# Side-chain changes in a nanobody against a GerMN domain-containing protein

The nanobody covered a largely nonpolar stretch of β-strands, together with neighbouring loops, on a GerMN domain-containing protein from Pseudonocardiaceae. All structures were computed, so every effect on binding is a prediction rather than a measurement.

Target: MKRALVMVALLLAGCGVQPTAPIGGSRATGAVIYLVQDGEVTPVLRPTRHESSKLSALELLAEGATPGGLYTTEVPRELGPRSVDGVTVTVTADVAALSTVAVTQIVCTAAIPQPVTLRGGGQTRGPLSCPV

Starting nanobody: QVQLVESGGGLVQAGGSLRLSCAASGRISKIKQVGWFRQAPGKERESVAAIKWKPTTQHYADSVKGRFTISRDNSKNTVYLQMNSLKPEDTAVYYCAAIIADEDKLGELEEYWGQGTQVTVSS

Modelled complex:
Amino acid sequence: MKRALVMVALLLAGCGVQPTAPIGGSRATGAVIYLVQDGEVTPVLRPTRHESSKLSALELLAEGATPGGLYTTEVPRELGPRSVDGVTVTVTADVAALSTVAVTQIVCTAAIPQPVTLRGGGQTRGPLSCPV
Amino acid sequence: QVQLVESGGGLVQAGGSLRLSCAASGRISKIKQVGWFRQAPGKERESVAAIKWKPTTQHYADSVKGRFTISRDNSKNTVYLQMNSLKPEDTAVYYCAAIIADEDKLGELEEYWGQGTQVTVSS
């Protein structure tokens, strides 16, 4: 593949600059979460220190809107994301009590291409697809 | 995939202006938004501004509101950050990033980052 051919040549070129990996400093990683802006559920890119997972994106969503007041959220801070397994998202919060907007934010943030089943508080919602 | 290349950084005196460019290439028809972010040494990367495609709207961090303007030129597939009234606190590496939708997968988005451009504001 192109990396194998280039890597052989570049290993002779010098230290600190490699075509396949960043060298030192911070890495560019992020997560897309869905927040509310002007009444619409919208994707927002959050920079992260580590590579994100579907579960960690839901944890970020539960932390709330970013500083600066650009966005709002209907997702409760006590959402309690527990797992993402296949199409099933499990949280500790009572999912029957979540607003339609909050459910939309959660389902879209989970980034599952199939309809999502949301479980929490002994309740189930779904299957649901991200409508946005 | 999409490639993003930032340009326009440099050294400027406080109170001065710079315009950053983020040129996109590749599968650009699926871009839903582009954002500018910045990272000062030893600090976490933070959001500065974002522009969405449909409908076109702009958003700014409070620390830059009124001083920075994000815009796009569809004919050049380029997003700009006009930075006016620059302060030493604006010194950072500035990154653009895009959120891109997969046409045949509902709710699937990917993010792509540029390599960054240095902005240094001297007092």

Numbering is sequential along each chain and follows no antibody scheme. Initially, the binder's CDR3 and framework residues F37, R45 and W113 covered target V32, P43, L45 and P47, while its CDR2 hydrogen-bonded to target Q37 and T42. Each candidate was compared with the baseline, the best design up to that point.

## E111->D

Binder E111, in CDR3, lay against target L45. Carrying E111->D, the binder was predicted to bind like the baseline, which was kept. In a shifted pose, the shorter acid still met L45 and hydrogen-bonded to the target's G30 backbone, without evident gain.

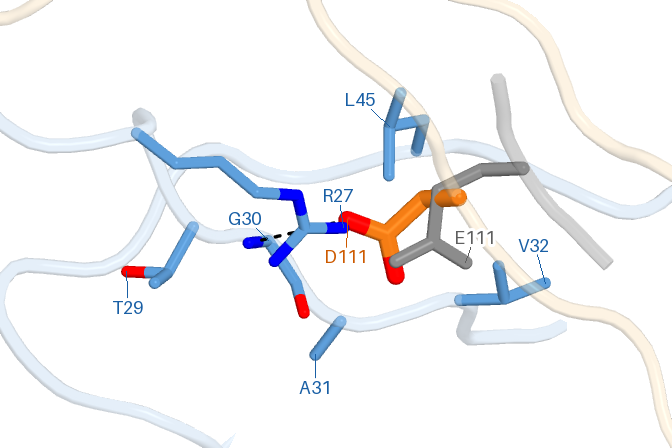
E111->D near target G30 and L45, with the old side chain gray, the new one orange and target residues blue. Throughout, dashed lines are the polar contacts of just the one model drawn; only those that persist from model to model count as bonds in the text.

## I99->V + L109->F

In CDR3, I99 rested on target V32 and L45, and L109 on target P43. With both changes, predicted affinity fell sharply. No reliable complex was obtained, so neither the shorter valine nor the bulkier phenylalanine could be singled out.

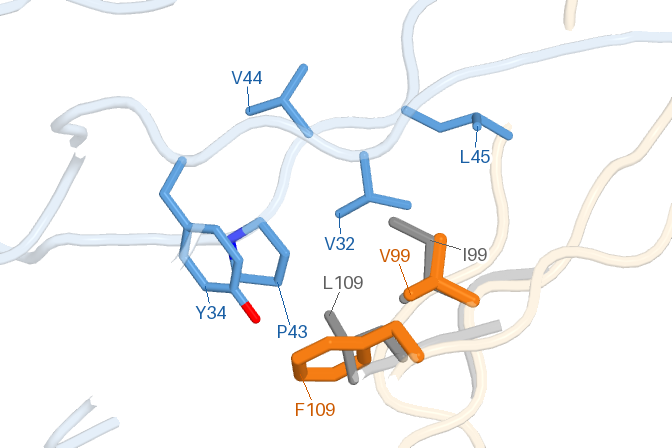
I99->V + L109->F, overlaid on the earlier pose, with target V32, P43 and L45.

## E108->W

CDR3 residue E108 only grazed target P113. The E108->W variant's predicted affinity decreased. Tryptophan did settle against P113, but that contact may not have repaid the loss of a charged, well-solvated side chain.

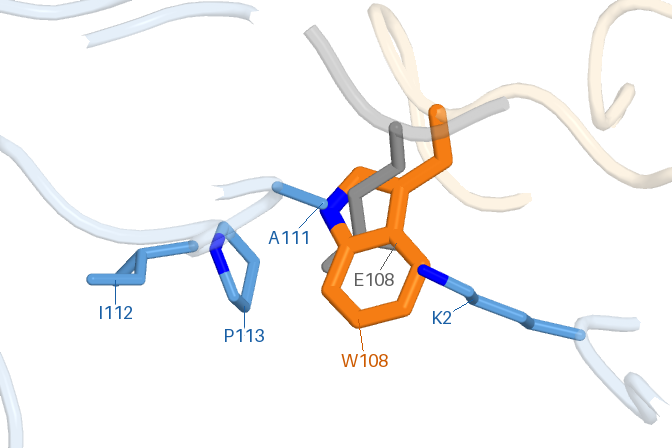
E108->W with target A111, I112 and P113.

## L106->F

L106, also in CDR3, brushed target P113. For L106->F, computed binding was steady. The pose moved, but the ring made equally little contact, suggesting that extra bulk found nothing to fill.

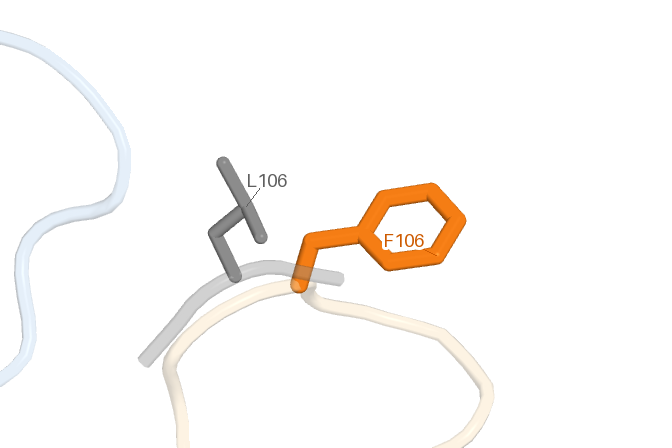
L106->F, with the old binder overlaid on the new pose and no target residue close enough to draw.

## L109->D

Binder L109 sat on target P43. Against the target, the L109->D variant was predicted to perform worse than the baseline. The pose shifted, and aspartate hydrogen-bonded to target Y34 instead. A charge was probably a poor substitute for leucine's nonpolar cover of the proline.

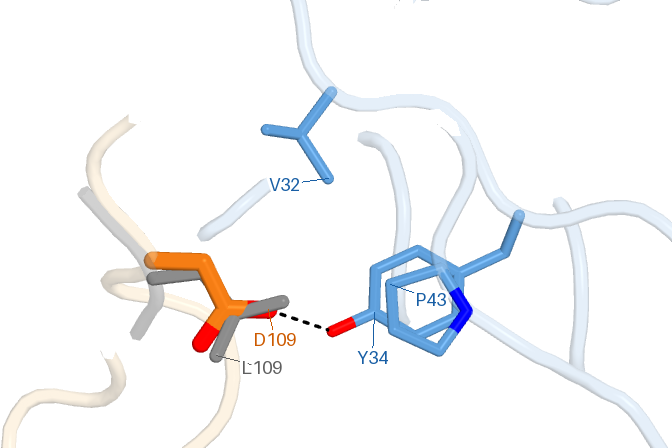
L109->D with target V32, Y34 and P43.

## L106->V + G107->A

In the binder, L106 skimmed target P113, and G107 skimmed target Y34 and A111. Together, the changes likely left complex formation about unaffected. In an altered pose, valine had no consistent partner and alanine just reached target A111, so little contact was exchanged.

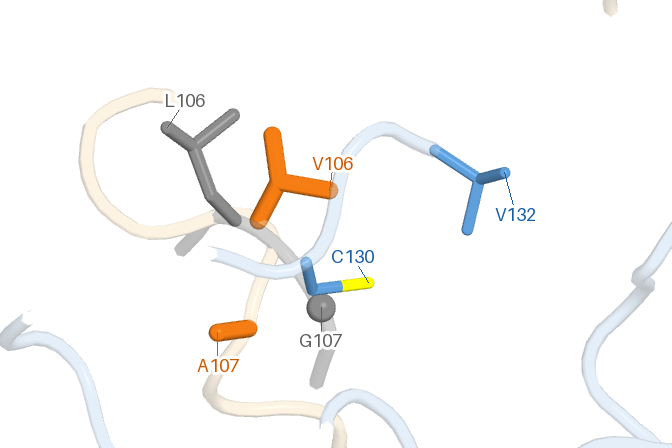
L106->V + G107->A with target C130 and V132.

## I99->W

Binder I99 lay across target V32 and L45. Carrying I99->W, the binder was predicted to bind far worse than the baseline. The complex could not be modelled with confidence; the large indole may have lacked room against the strands.

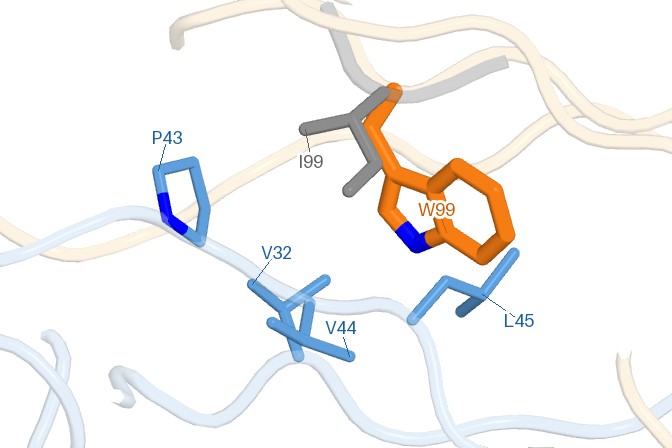
I99->W, overlaid on the earlier pose, with target V32, P43, V44 and L45.

## E111->K

Binder E111 leaned on target L45. With E111->K, modelled affinity stayed about where it was. In a shifted pose, lysine ran along target G30, A31, V32 and L45, formed a salt bridge with target E51, and made a backbone hydrogen bond with target A28. Elsewhere, binder K52 paired with target E40, while binder I99 left target V32. The richer contacts did not explain the unchanged outcome.

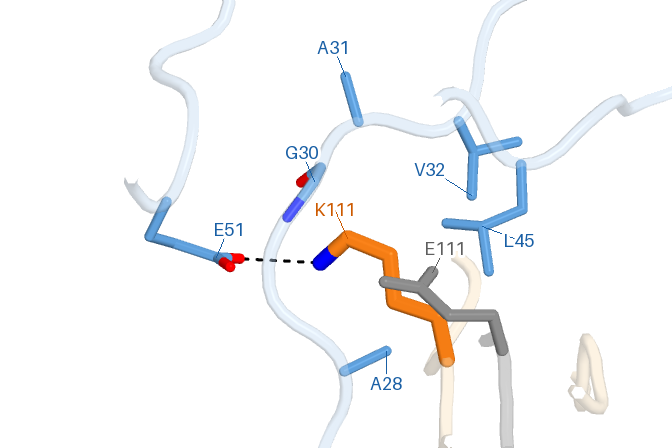
E111->K with target A28, G30, V32, L45 and E51.

## K105->F

CDR3 residue K105 made only glancing contact with target P113. The K105->F variant's predicted affinity was maintained. Despite a change of pose, phenylalanine remained just as peripheral, which may be why exchanging a charge for a ring mattered little.

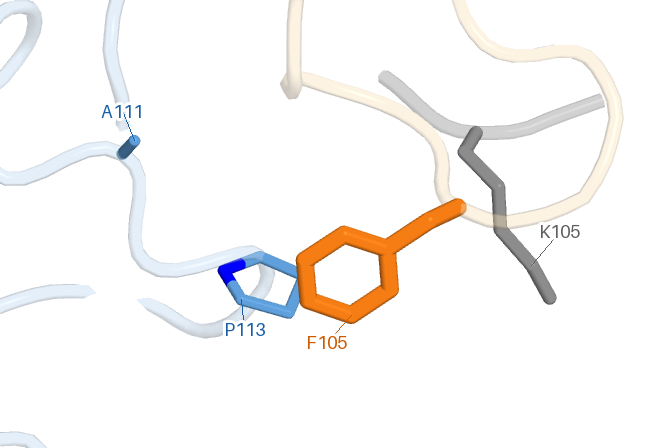
K105->F, with the old binder overlaid on the new pose, near target A111 and P113.

## A97->F + G107->R

Binder A97, at the base of CDR3, scarcely reached target L45, and binder G107 lightly touched target Y34 and A111. For this pair, predicted binding was much lower. No dependable pose emerged. Either enlargement could have crowded the loop or the interface.

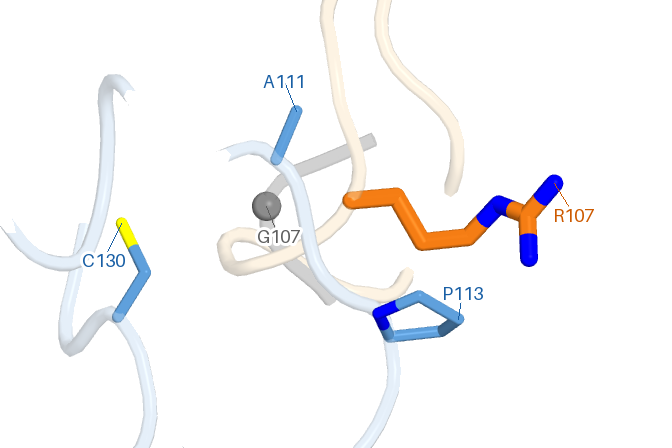
G107->R, overlaid on the earlier pose, with target A111, P113 and C130.

## E111->A

The binder's E111 was in contact with target L45. Against the target, the E111->A variant was predicted to perform better than the baseline, and replaced it. Alanine kept the L45 contact and formed a backbone hydrogen bond with target A28. As the pose shifted, binder E110 gained a salt bridge with target R27 and binder H59 a hydrogen bond to target D38, while binder F37 and I99 left L45. Lysine had made the same backbone bond without benefit, so a small, uncharged side chain beside L45 was the likelier advantage.

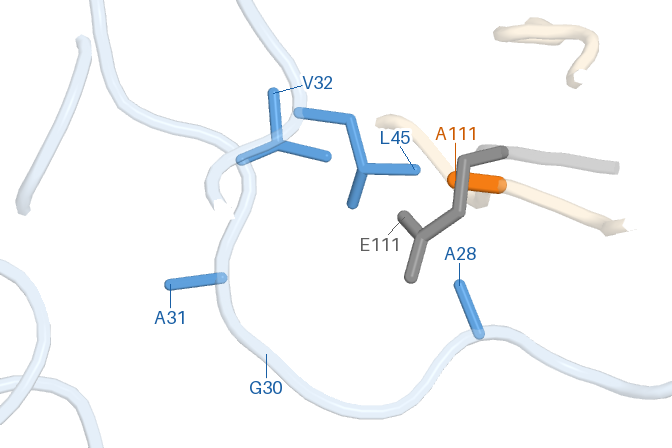
E111->A with target A28, G30, V32 and L45.

## A50->G

A50, in CDR2, lay at the edge of target Y71. A50->G likely disfavored complex formation strongly. Glycine had no lasting target contact, and hydrogen bonds from binder K52 to target Q37 and binder H59 to target D38 disappeared. The methyl group may have mattered chiefly by steadying CDR2, since glycine loosens a backbone.

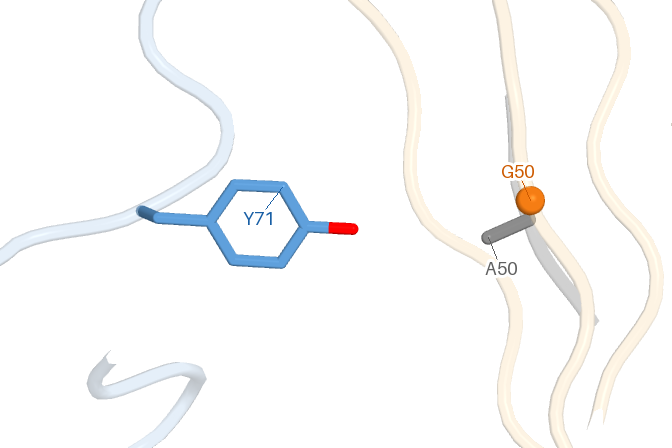
A50->G with target Y71.

## L106->T

Binder L106 was still only marginally in contact with target P113. Carrying L106->T, the binder was expected to bind like the baseline. Threonine stayed peripheral, and losing the bond between binder H59 and target D38 had no apparent cost.

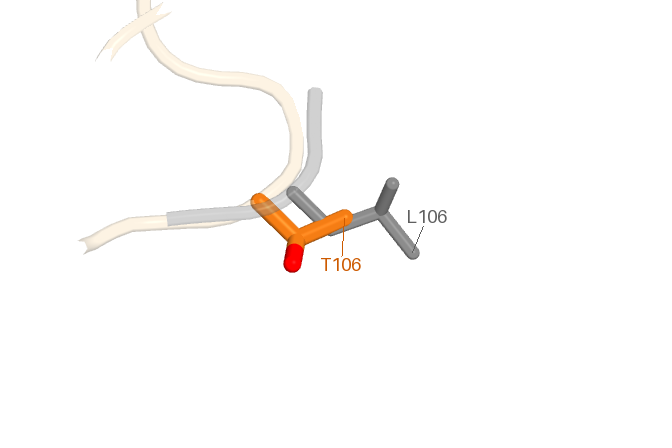
L106->T, with no target residue close enough to draw.

## A111->I

Binder A111 touched target L45 and was backbone-bonded to target A28. With A111->I, predicted affinity fell. Isoleucine spread over target G30, A31, V32 and L45, but the A28 bond was lost, as were CDR2 bonds to target Q37 and D38. Its branched side chain may have held the two backbones apart.

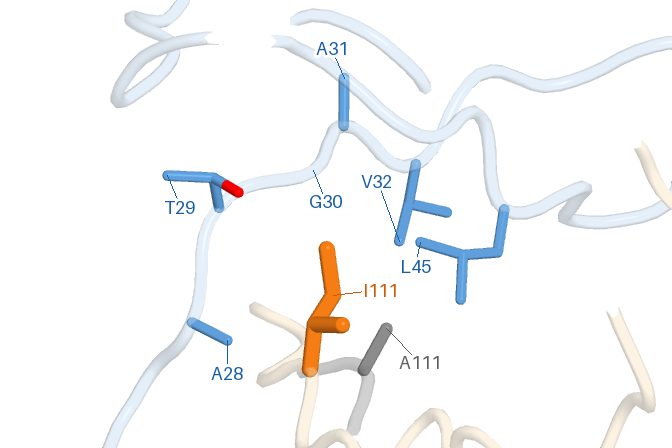
A111->I with target A28, G30, V32 and L45.

## A97->V + G107->R

Binder A97 grazed target L45, and binder G107 now had no stable partner. The double variant's predicted affinity increased, and it became the baseline. Valine still only grazed L45, whereas arginine lay along target A111, I112, P113 and C130 and hydrogen-bonded to the target's V132 backbone. Binder L106 also closed onto P113.

Arginine's long stem and polar tip plausibly suited these loops, although neither change was tested alone. The contrast with A97->F + G107->R pointed to phenylalanine as the earlier obstacle, but position 111 of the binder had also changed since then.

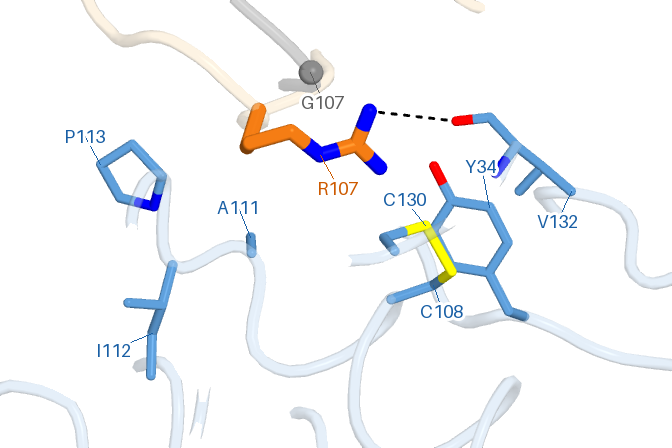
G107->R with target A111, I112, P113, C130 and V132.

## L106->N

Binder L106 now rested on target P113. For L106->N, computed binding was lower. Asparagine only brushed target A111 and P113, and binder E110 lost its salt bridge with target R27. A position that had been tolerant while peripheral apparently now had a nonpolar contact to lose.

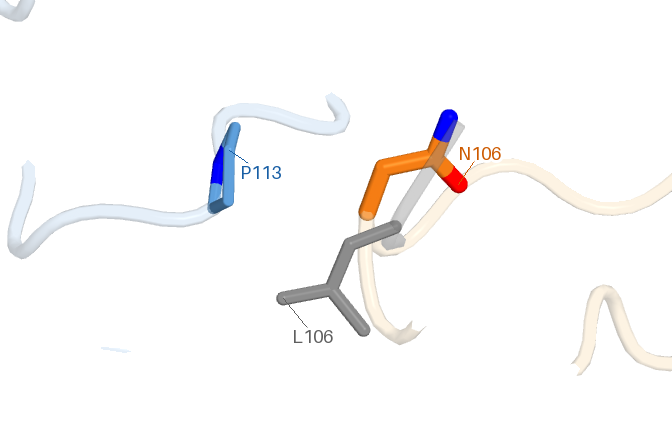
L106->N with target P113.

## H59->P

H59, in CDR2, lay against target Q37 and D38 and hydrogen-bonded to both. Against the target, the H59->P variant was predicted to outperform the baseline and was carried forward. Proline nestled against target Q37, L70 and Y71. Binder T57 took up hydrogen bonding to Q37, binder A61 met L70, and binder P55 met target E40, which lost its salt bridge with binder K52. A compact, rigid ring probably suited the leucine and tyrosine better than histidine had.

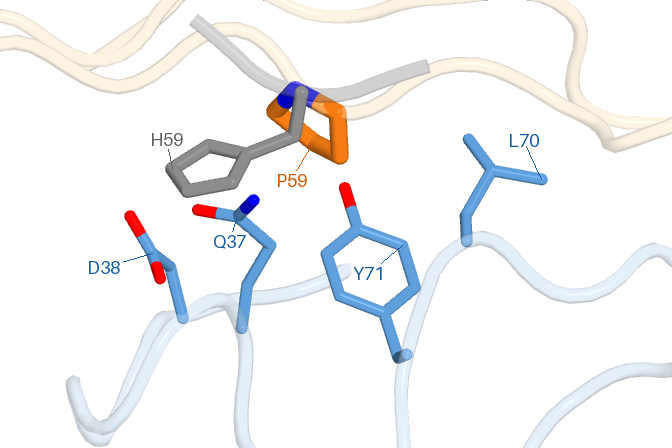
H59->P with target Q37, D38, L70 and Y71.

## R107->L + L109->I

Binder R107 spanned target A111, I112, P113 and C130 and bonded to V132, while binder L109 covered target V32 and P43. The two changes likely disfavored complex formation strongly. Leucine retained only P113, and isoleucine only V32, although binder I99 picked up P43. Both positions lost contacts, so the cost could not be apportioned.

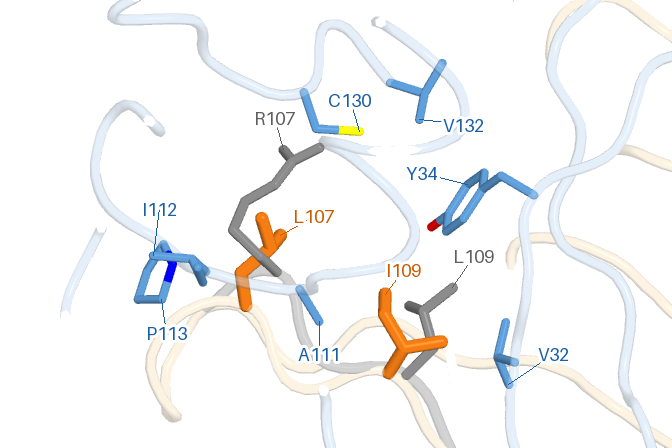
R107->L + L109->I with target V32, A111, P113, C130 and V132.

## What the target wants from a binder

The best design combined H59->P + A97->V + G107->R + E111->A. It had a confidently modelled interface and was predicted to bind far better than the starting nanobody.

Final nanobody: QVQLVESGGGLVQAGGSLRLSCAASGRISKIKQVGWFRQAPGKERESVAAIKWKPTTQPYADSVKGRFTISRDNSKNTVYLQMNSLKPEDTAVYYCVAIIADEDKLRELEAYWGQGTQVTVSS

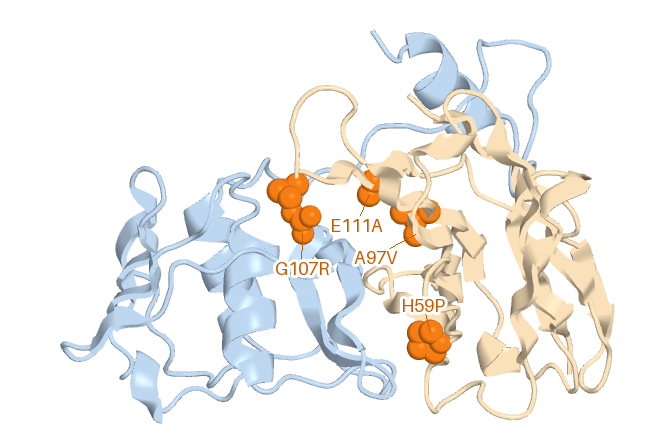
The whole final complex, with the target pale blue, the binder pale orange and side chains that differ from the start as orange spheres.

The predictions favor medium-sized aliphatic side chains over the target's strands: binder I99 on V32 and V44, and binder L109 on V32 and P43. They favor alanine at binder position 111, where it and W113 covered target L45 and paired with the backbone of target A28 and S26, respectively. At the target's P113 loop and C-terminus, they favor a long arginine at binder position 107, in combination with V97 and flanked by nonpolar L106. In CDR2, they favor proline at 59 against target L70 and Y71, with A50 retained.

In the binder, the predictions argue against tryptophan at 99 or 108, aspartate at 109, glycine at 50, isoleucine in place of A111, asparagine at 106 beside R107 and, less certainly, phenylalanine at 97. Added contacts alone did not reliably improve predicted binding.